Mutational Analysis of a Nanobody Against a ParB/Sulfiredoxin Domain Protein

Target, a ParB/Sulfiredoxin domain-containing protein from Glycomycetaceae: MTDYIEQWFYDITPVRRLPTPDELERPDCMVRGISGLRRAWRQRRPTGPKLCCWYHDGSWEDASQIAIGLVEEVTTAGHSGEDLIDAMRDAVRGRGLLGWTDKAVRSLLVGGEPICIGSTADWNNGERYYVGGRHRALAMMQQGVRRTVTMRLELLDSDTGDLIRD

Starting binder, a nanobody (VHH) of 117 residues: QVQLQESGGGLVQPGGSLRLSCAASGSTISKYTLGWYRQAPGKQRELVAAIWIPGFTYYADSVKGRFTISRDNAKNTVYLQMNSLKPEDTAVYYCTALNRLTKEEYWGQGTQVTVSS

Computed backbone of the complex, before any changes:
Amino acid sequence: MTDYIEQWFYDITPVRRLPTPDELERPDCMVRGISGLRRAWRQRRPTGPKLCCWYHDGSWEDASQIAIGLVEEVTTAGHSGEDLIDAMRDAVRGRGLLGWTDKAVRSLLVGGEPICIGSTADWNNGERYYVGGRHRALAMMQQGVRRTVTMRLELLDSDTGDLIRD
Amino acid sequence: QVQLQESGGGLVQPGGSLRLSCAASGSTISKYTLGWYRQAPGKQRELVAAIWIPGFTYYADSVKGRFTISRDNAKNTVYLQMNSLKPEDTAVYYCTALNRLTKEEYWGQGTQVTVSS
């Protein structure tokens, strides 16, 4: 039996390809948003109704563009595997981000709960599901964000380092 | 093959805390995705929390912010810290280990958690 390791990869992902988030309990402004996702597409960026929760406090388009640029920077430098997250943490720190934007970018790249979609091969027998990031994904959909960063945890052969495909 | 044994269950009042432990033998937990399921009478088992090999965690929405999964590879033990317990958390809690390559699942025998005033 071949042993395996797990490694993170960053993806630049069209938000429209993310599953519609479900099973949201809090905060109230997020619970109601699923039925209105298409109407939220027309909602003006951060200049619309003011701040009801952290997920709506800032521009996810801006945070996503910064995150995409950092992914391109770190992967172009050749970082991978366990080195990847530490290199990303350093790159984020190097940007000197402040306030909501710093928290939002860190939550996408180096936080404990990235936007991560589980595969049908894991625990959930046939359905895509959010391992993390449902609230952020919904906020992005409501703000009309086109692309963002997601993360996936892939299986690699521990001896060869090759990606193990389904 | 890994064998799993849960402990730390019991009776607690609403708002209280418990820490479940799951001791593993026969293999190291560092090779598995680890999880906690629960099953209340008459209901299907539900995944409550999981921790993947590099340390990434998952929580069901019903327990997020209240429960914390962790592991101690040196003690070959996985934990579930349960805070702010509610009557709805009453269930048998099962420790699990998953080999994501082979899909083999290993289960403990379960420990009862009862939240009642």

The site comprised target strand residues, including Y4, E6, W8, V131 and L153, and the helical residue W123. In the binder, numbered sequentially and not by an antibody scheme, CDR2 lay against these strands, while T33, Y37, L47, W52 and L98 gathered around target W123. CDR3 residues R100 and L101 reached the target's N-terminal segment, and framework residues D61 and K64 formed salt bridges with target R134 and E113, respectively.

All structures and effects reported here were computed by structure prediction, not measured. Each mutant was made from, and compared with, the best design so far, termed the template.

1. Bearing I53R/P54H/F56M/T102F, the binder was predicted to bind less strongly. In the template, I53 had made a backbone hydrogen bond to target E6, P54 had touched target E6 and L153, and F56 had rested on target W8, P114 and V131, whereas T102 was peripheral. The mutant could not be placed reliably. Polar side chains may have suited this CDR2 patch poorly, but no single mutation could be blamed.

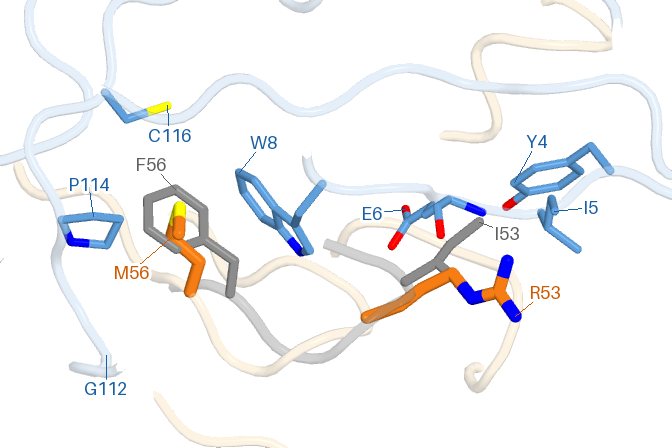
F56M and I53R near target Y4, E6, W8 and P114, with old side chains in gray, new ones in orange and target residues in blue. Each close-up shows one of several predicted models, with close polar atoms joined by dashes; the text follows the consensus of the predictions, so the two can differ.

2. The predicted effect of W52V/P54H/F56I/T102Y on binding was roughly neutral. The binder nevertheless adopted a different pose. V52 met target L153 and L155, giving up the tryptophan's contacts with target W123 and V131, and I56 only grazed the surface. New hydrogen bonds, from H54 to the backbone of target L153 and from Y102 to that of target G112 and E113, may have compensated. The template was retained.

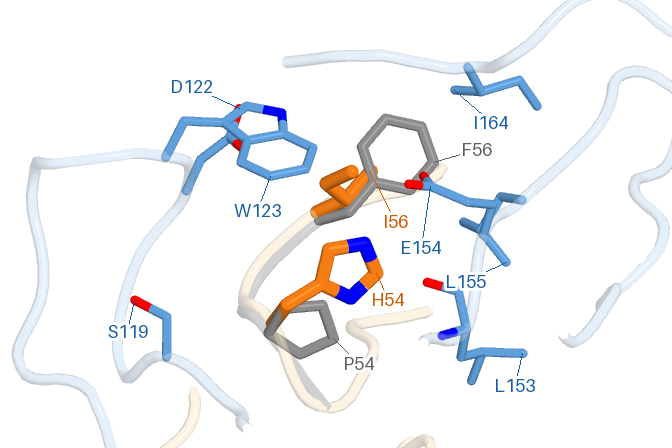
F56I and P54H near target W123, L153 and L155, with the old binder laid onto the new pose.

3. The computed consequence of I53L/P54L/R100Q/L101M was weakened binding. In the template, R100 had formed salt bridges with target E6 and D122, and the other mutated residues had also touched the target's N-terminal segment. Glutamine cannot form salt bridges, a plausible cost, although no dependable pose emerged to test this.

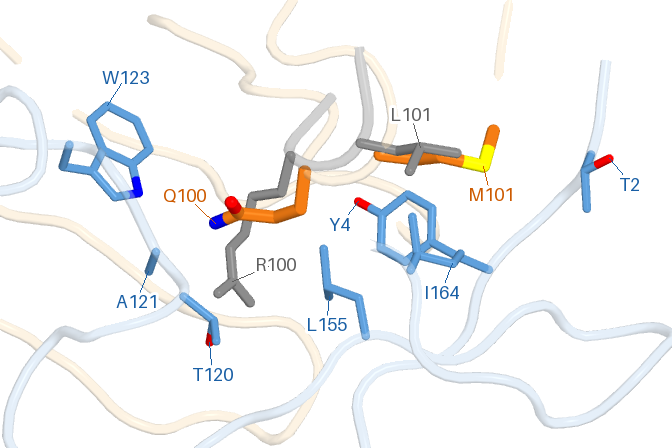
R100Q and L101M near target T2, Y4, L155 and I164.

4. Modelled binding with W52Q/P54L/T96D/L98Y worsened. W52 had spanned target W123, V131 and L153, while L98 and, marginally, T96 had adjoined the same target tryptophan. Removing an aromatic ring and adding a charge may have disturbed this nonpolar cluster, but the mutant's placement was uncertain.

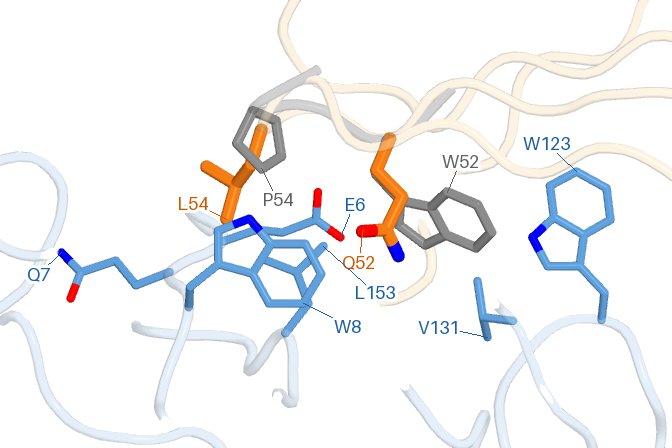
W52Q and P54L, laid onto the template's pose, near target E6, W123, V131 and L153.

5. For T33S/Y58F/L98S/N99L, the predicted verdict was unfavorable. T33 and L98 had both leaned on target W123, Y58 had contacted target V131, and N99 had scarcely reached the surface. No reliable complex was obtained, though the small serines would presumably have covered the target tryptophan less well.

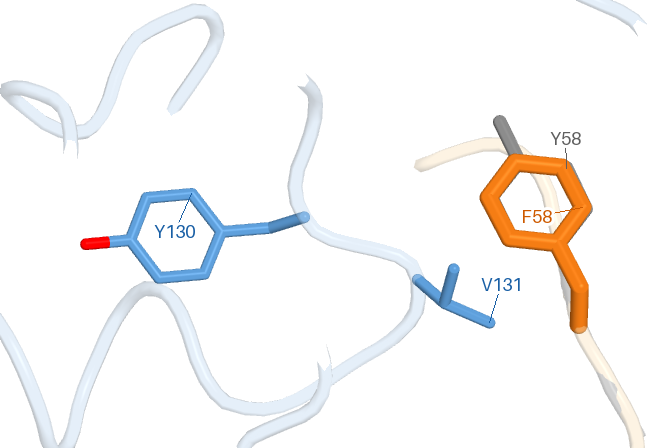
Y58F, laid onto the template's pose, beside target Y130 and V131.

6. Carrying L101R alone, the binder was expected to bind less strongly. The CDR3 leucine had nestled among target T2, Y4 and I164. The arginine's position could not be established, so the contacts did not explain why it was unfavorable in this template.

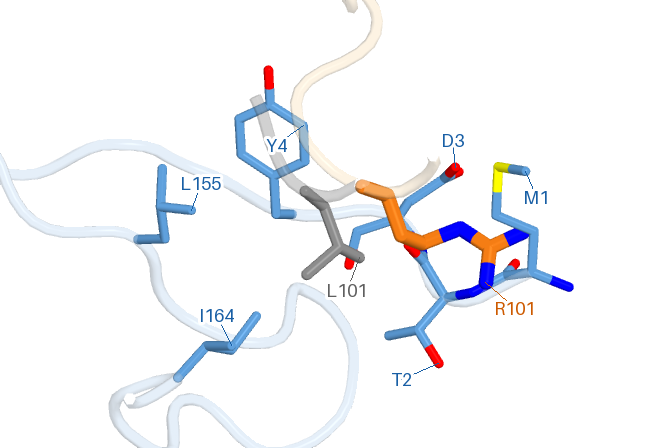
L101R, laid onto the template's pose, near target T2, D3, Y4 and I164.

7. The modelled effect of T33W/I53V/R100N/K103W was detrimental. The mutations put a bulky ring where T33 had met target W123, shortened the side chain beside target Y4 and E6, and removed the charge of R100. K103 had lacked a stable partner. Crowding and lost salt bridges were both possible causes, but the pose remained unresolved.

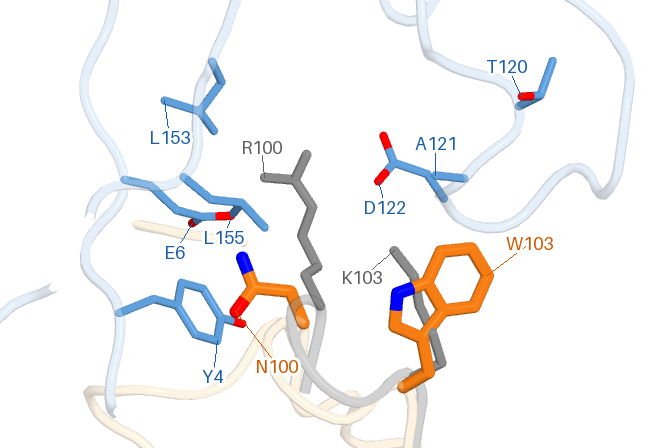
R100N and K103W, laid onto the template's pose, near target Y4, E6 and D122.

8. The predicted consequence of P54V was greatly strengthened binding. Valine kept the proline's contacts with target E6 and L153 and added a backbone hydrogen bond to that glutamate. Proline lacks an amide hydrogen, so its replacement probably let CDR2 pair more fully with the target strand. Histidine and leucine also supply this hydrogen, but had been tried only alongside other mutations. The P54V mutant became the template.

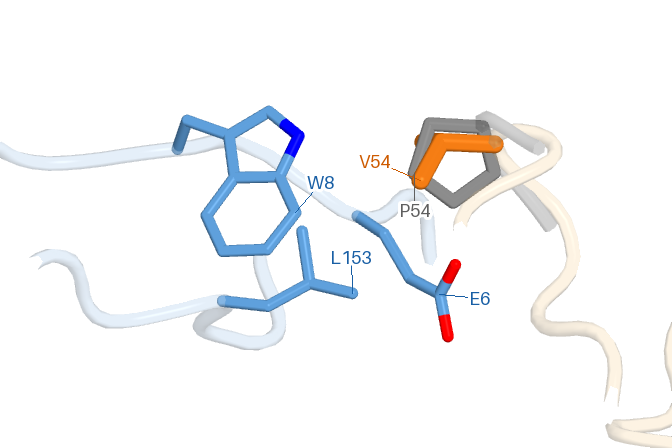
P54V beside target E6, W8 and L153.

9. Computed binding with T28P held about level. Neither residue at this CDR1 position made lasting contact with the target, consistent with the neutral result. The mutation was not kept.

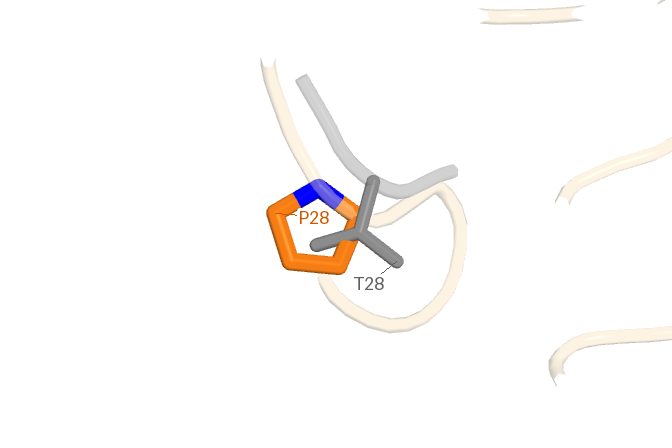
T28P, with no target residue close enough to be drawn.

10. For Y58F, the predicted verdict was essentially neutral. Removing the hydroxyl left the CDR2 ring only brushing target V131, which suggested that the hydroxyl contributed little. The template kept its tyrosine.

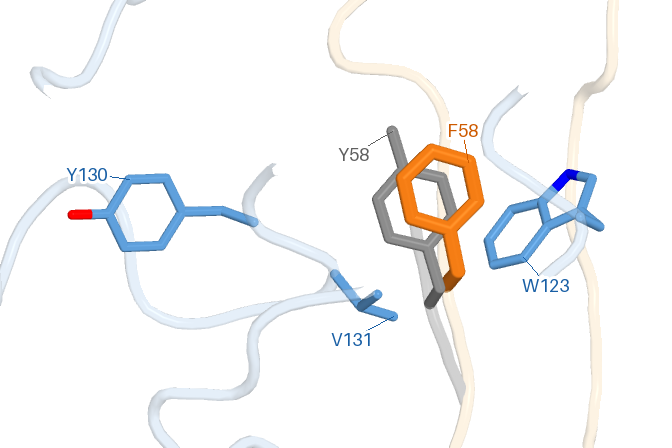
Y58F near target W123, Y130 and V131.

11. Bearing T57S/L98H/R100I/K103Q, the binder was predicted to bind far less strongly. In this template, R100 had formed a salt bridge with target E6 and hydrogen bonds with target Y4 and L153. L98 had touched target W123, K103 had touched target A121, and T57 had no consistent partner. Isoleucine could not replace the arginine's polar side-chain bonds, but without a trustworthy pose this remained one explanation among several.

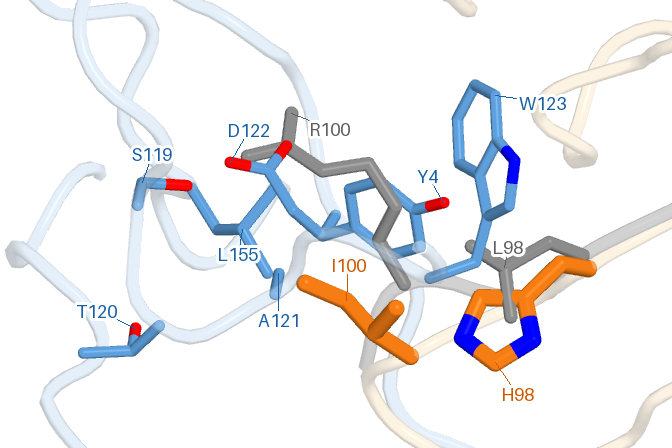
R100I and L98H, laid onto the template's pose, near target Y4, D122, W123 and L155.

12. The computed effect of T33N/I53T/F56L/L101Y was strongly detrimental. N33 and T53 each gained a hydrogen bond to target E6, but V54 lost its backbone bond to that residue and W52 no longer lay against it. Contacts also vanished between binder position 53 and target Y4, position 56 and target P114 and C116, and position 101 and target T2. The new polar groups may have engaged the glutamate at the expense of backbone pairing.

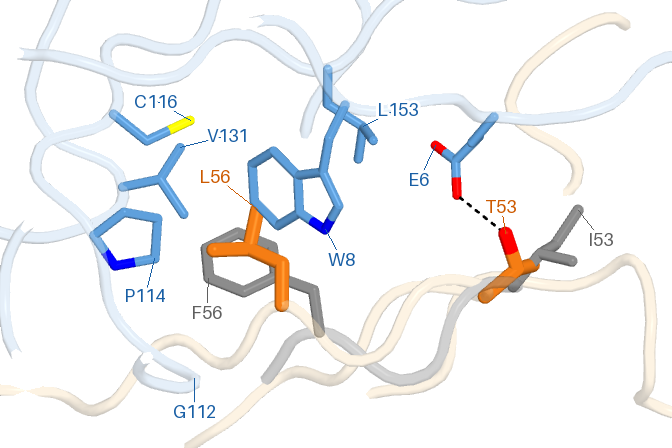
F56L and I53T near target E6, W8, P114 and V131.

13. The modelled consequence of Y58R was greatly weakened binding. The tyrosine had rested on target V131, and a flexible, charged side chain was probably a poor substitute against this nonpolar residue. The mutant gave no reliable pose.

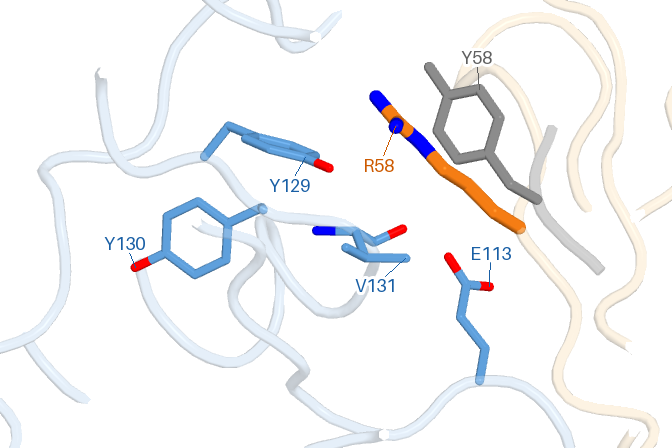
Y58R near target E113, Y129, Y130 and V131.

14. Predicted binding with Y58P worsened sharply. Proline removed the ring beside target V131 and may have distorted the binder's backbone, although the complex was too uncertain to show this. Together, the phenylalanine, arginine and proline mutants suggested a preference for an aromatic residue here.

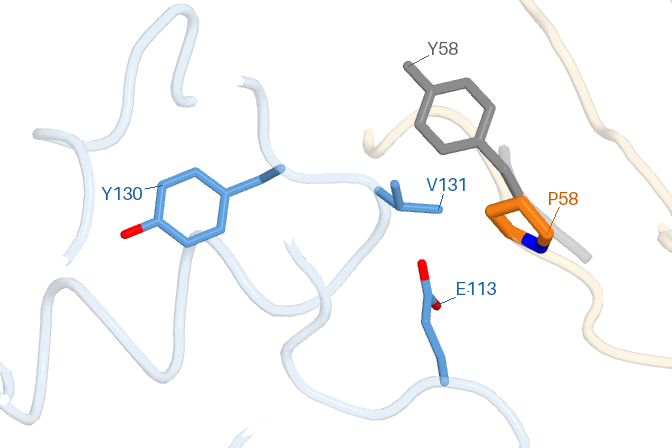
Y58P near target E113, Y130 and V131.

15. For L101Y, the computed verdict was unfavorable. Tyrosine retained contact with target Y4 and I164 but lost target T2, and the binder's neighboring R100 ceased to pack against target Y4. The larger, rigid ring may have shifted this part of CDR3.

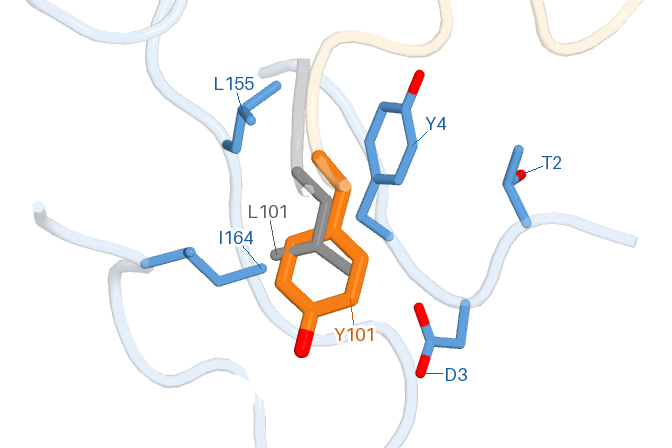
L101Y near target T2, Y4, L155 and I164.

16. Carrying K31T/I53W/F56L/L98M, the binder was expected to bind much less strongly. I53 had fitted against target Y4 and E6, F56 against the patch around target W8, and L98 against target W123, while K31 was marginal. Tryptophan may have been too bulky beside the paired backbone, but the mutant could not be positioned with confidence and no mutation was isolated.

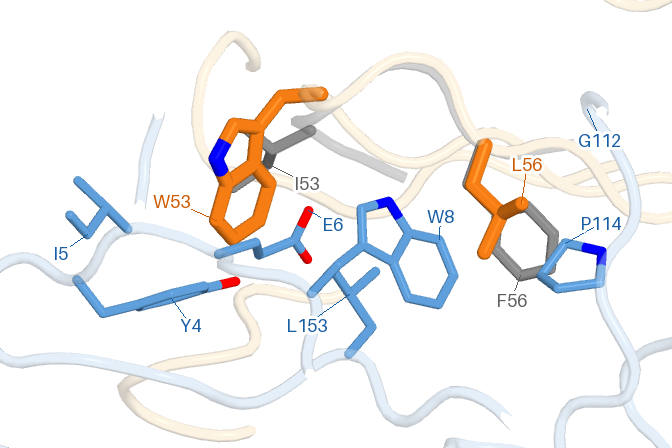
F56L and I53W, laid onto the template's pose, near target Y4, E6, W8 and P114.

17. The predicted effect of I53M/F56L/L101R/E105Q was favorable. M53 preserved the isoleucine's contacts and also reached target T2. R101 lost target T2 but stayed against target Y4 and I164, adding a hydrogen bond to the backbone of target D3 and a salt bridge with target D157. L56 kept target W8 and V131 while releasing P114 and C116, and Q105 remained peripheral. Elsewhere, binder K31, V54 and D61 gained packing against target T2, W8 and R134, respectively. Because L101R alone had been unfavorable in the starting binder, its fit here may have depended on V54 or the accompanying mutations, and none could be credited individually. This mutant became the template.

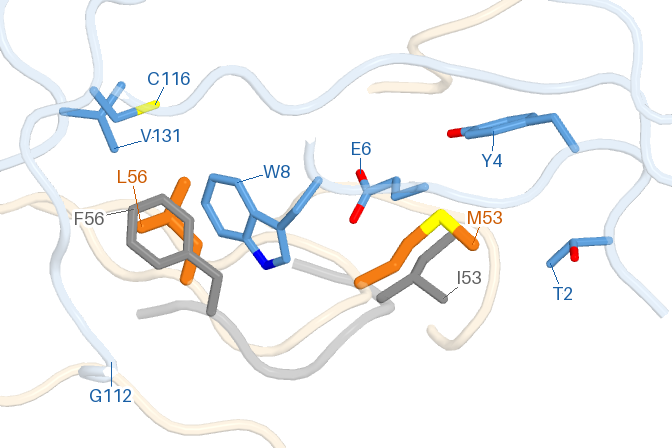
F56L and I53M near target T2, Y4, E6, W8 and V131.

The best design overall carried I53M/P54V/F56L/L101R/E105Q. It was predicted to bind far better than the starting nanobody, with moderate confidence in the modelled interface.

Final sequence: QVQLQESGGGLVQPGGSLRLSCAASGSTISKYTLGWYRQAPGKQRELVAAIWMVGLTYYADSVKGRFTISRDNAKNTVYLQMNSLKPEDTAVYYCTALNRRTKEQYWGQGTQVTVSS

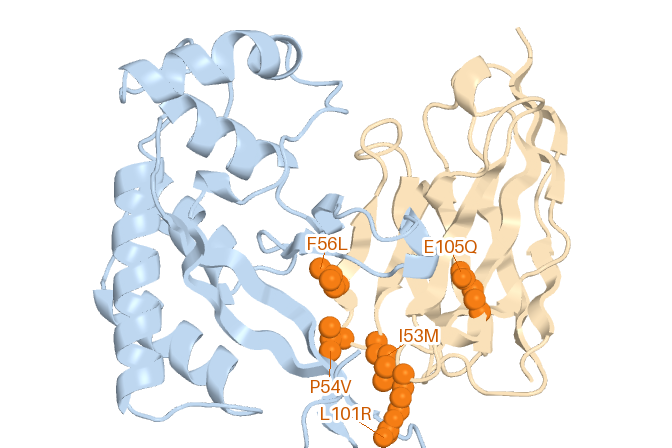
The final complex, with the target in pale blue, the binder in pale orange and the side chains that differ from the start as orange spheres.

The predictions favored, above all, a CDR2 whose backbone could hydrogen bond to target E6 from positions 53 and 54, with isoleucine or methionine at 53 and valine in place of proline at 54. They also favored an aromatic residue at binder position 58, and accommodated phenylalanine or leucine at 56 against target W8 and V131. The best design retained W52 against target V131 and L153, R100 opposite target E6, and T33, Y37, L47 and L98 around target W123, although none of these was tested alone. Binder position 101 suited leucine, or arginine in a context where it reached target D157. The predictions argued against arginine or proline at 58 and tyrosine at 101. More tentatively, since the evidence came from combined mutations, they disfavored polar or very bulky residues at 53, loss of the R100 charge, and disruption of the packing around target W123.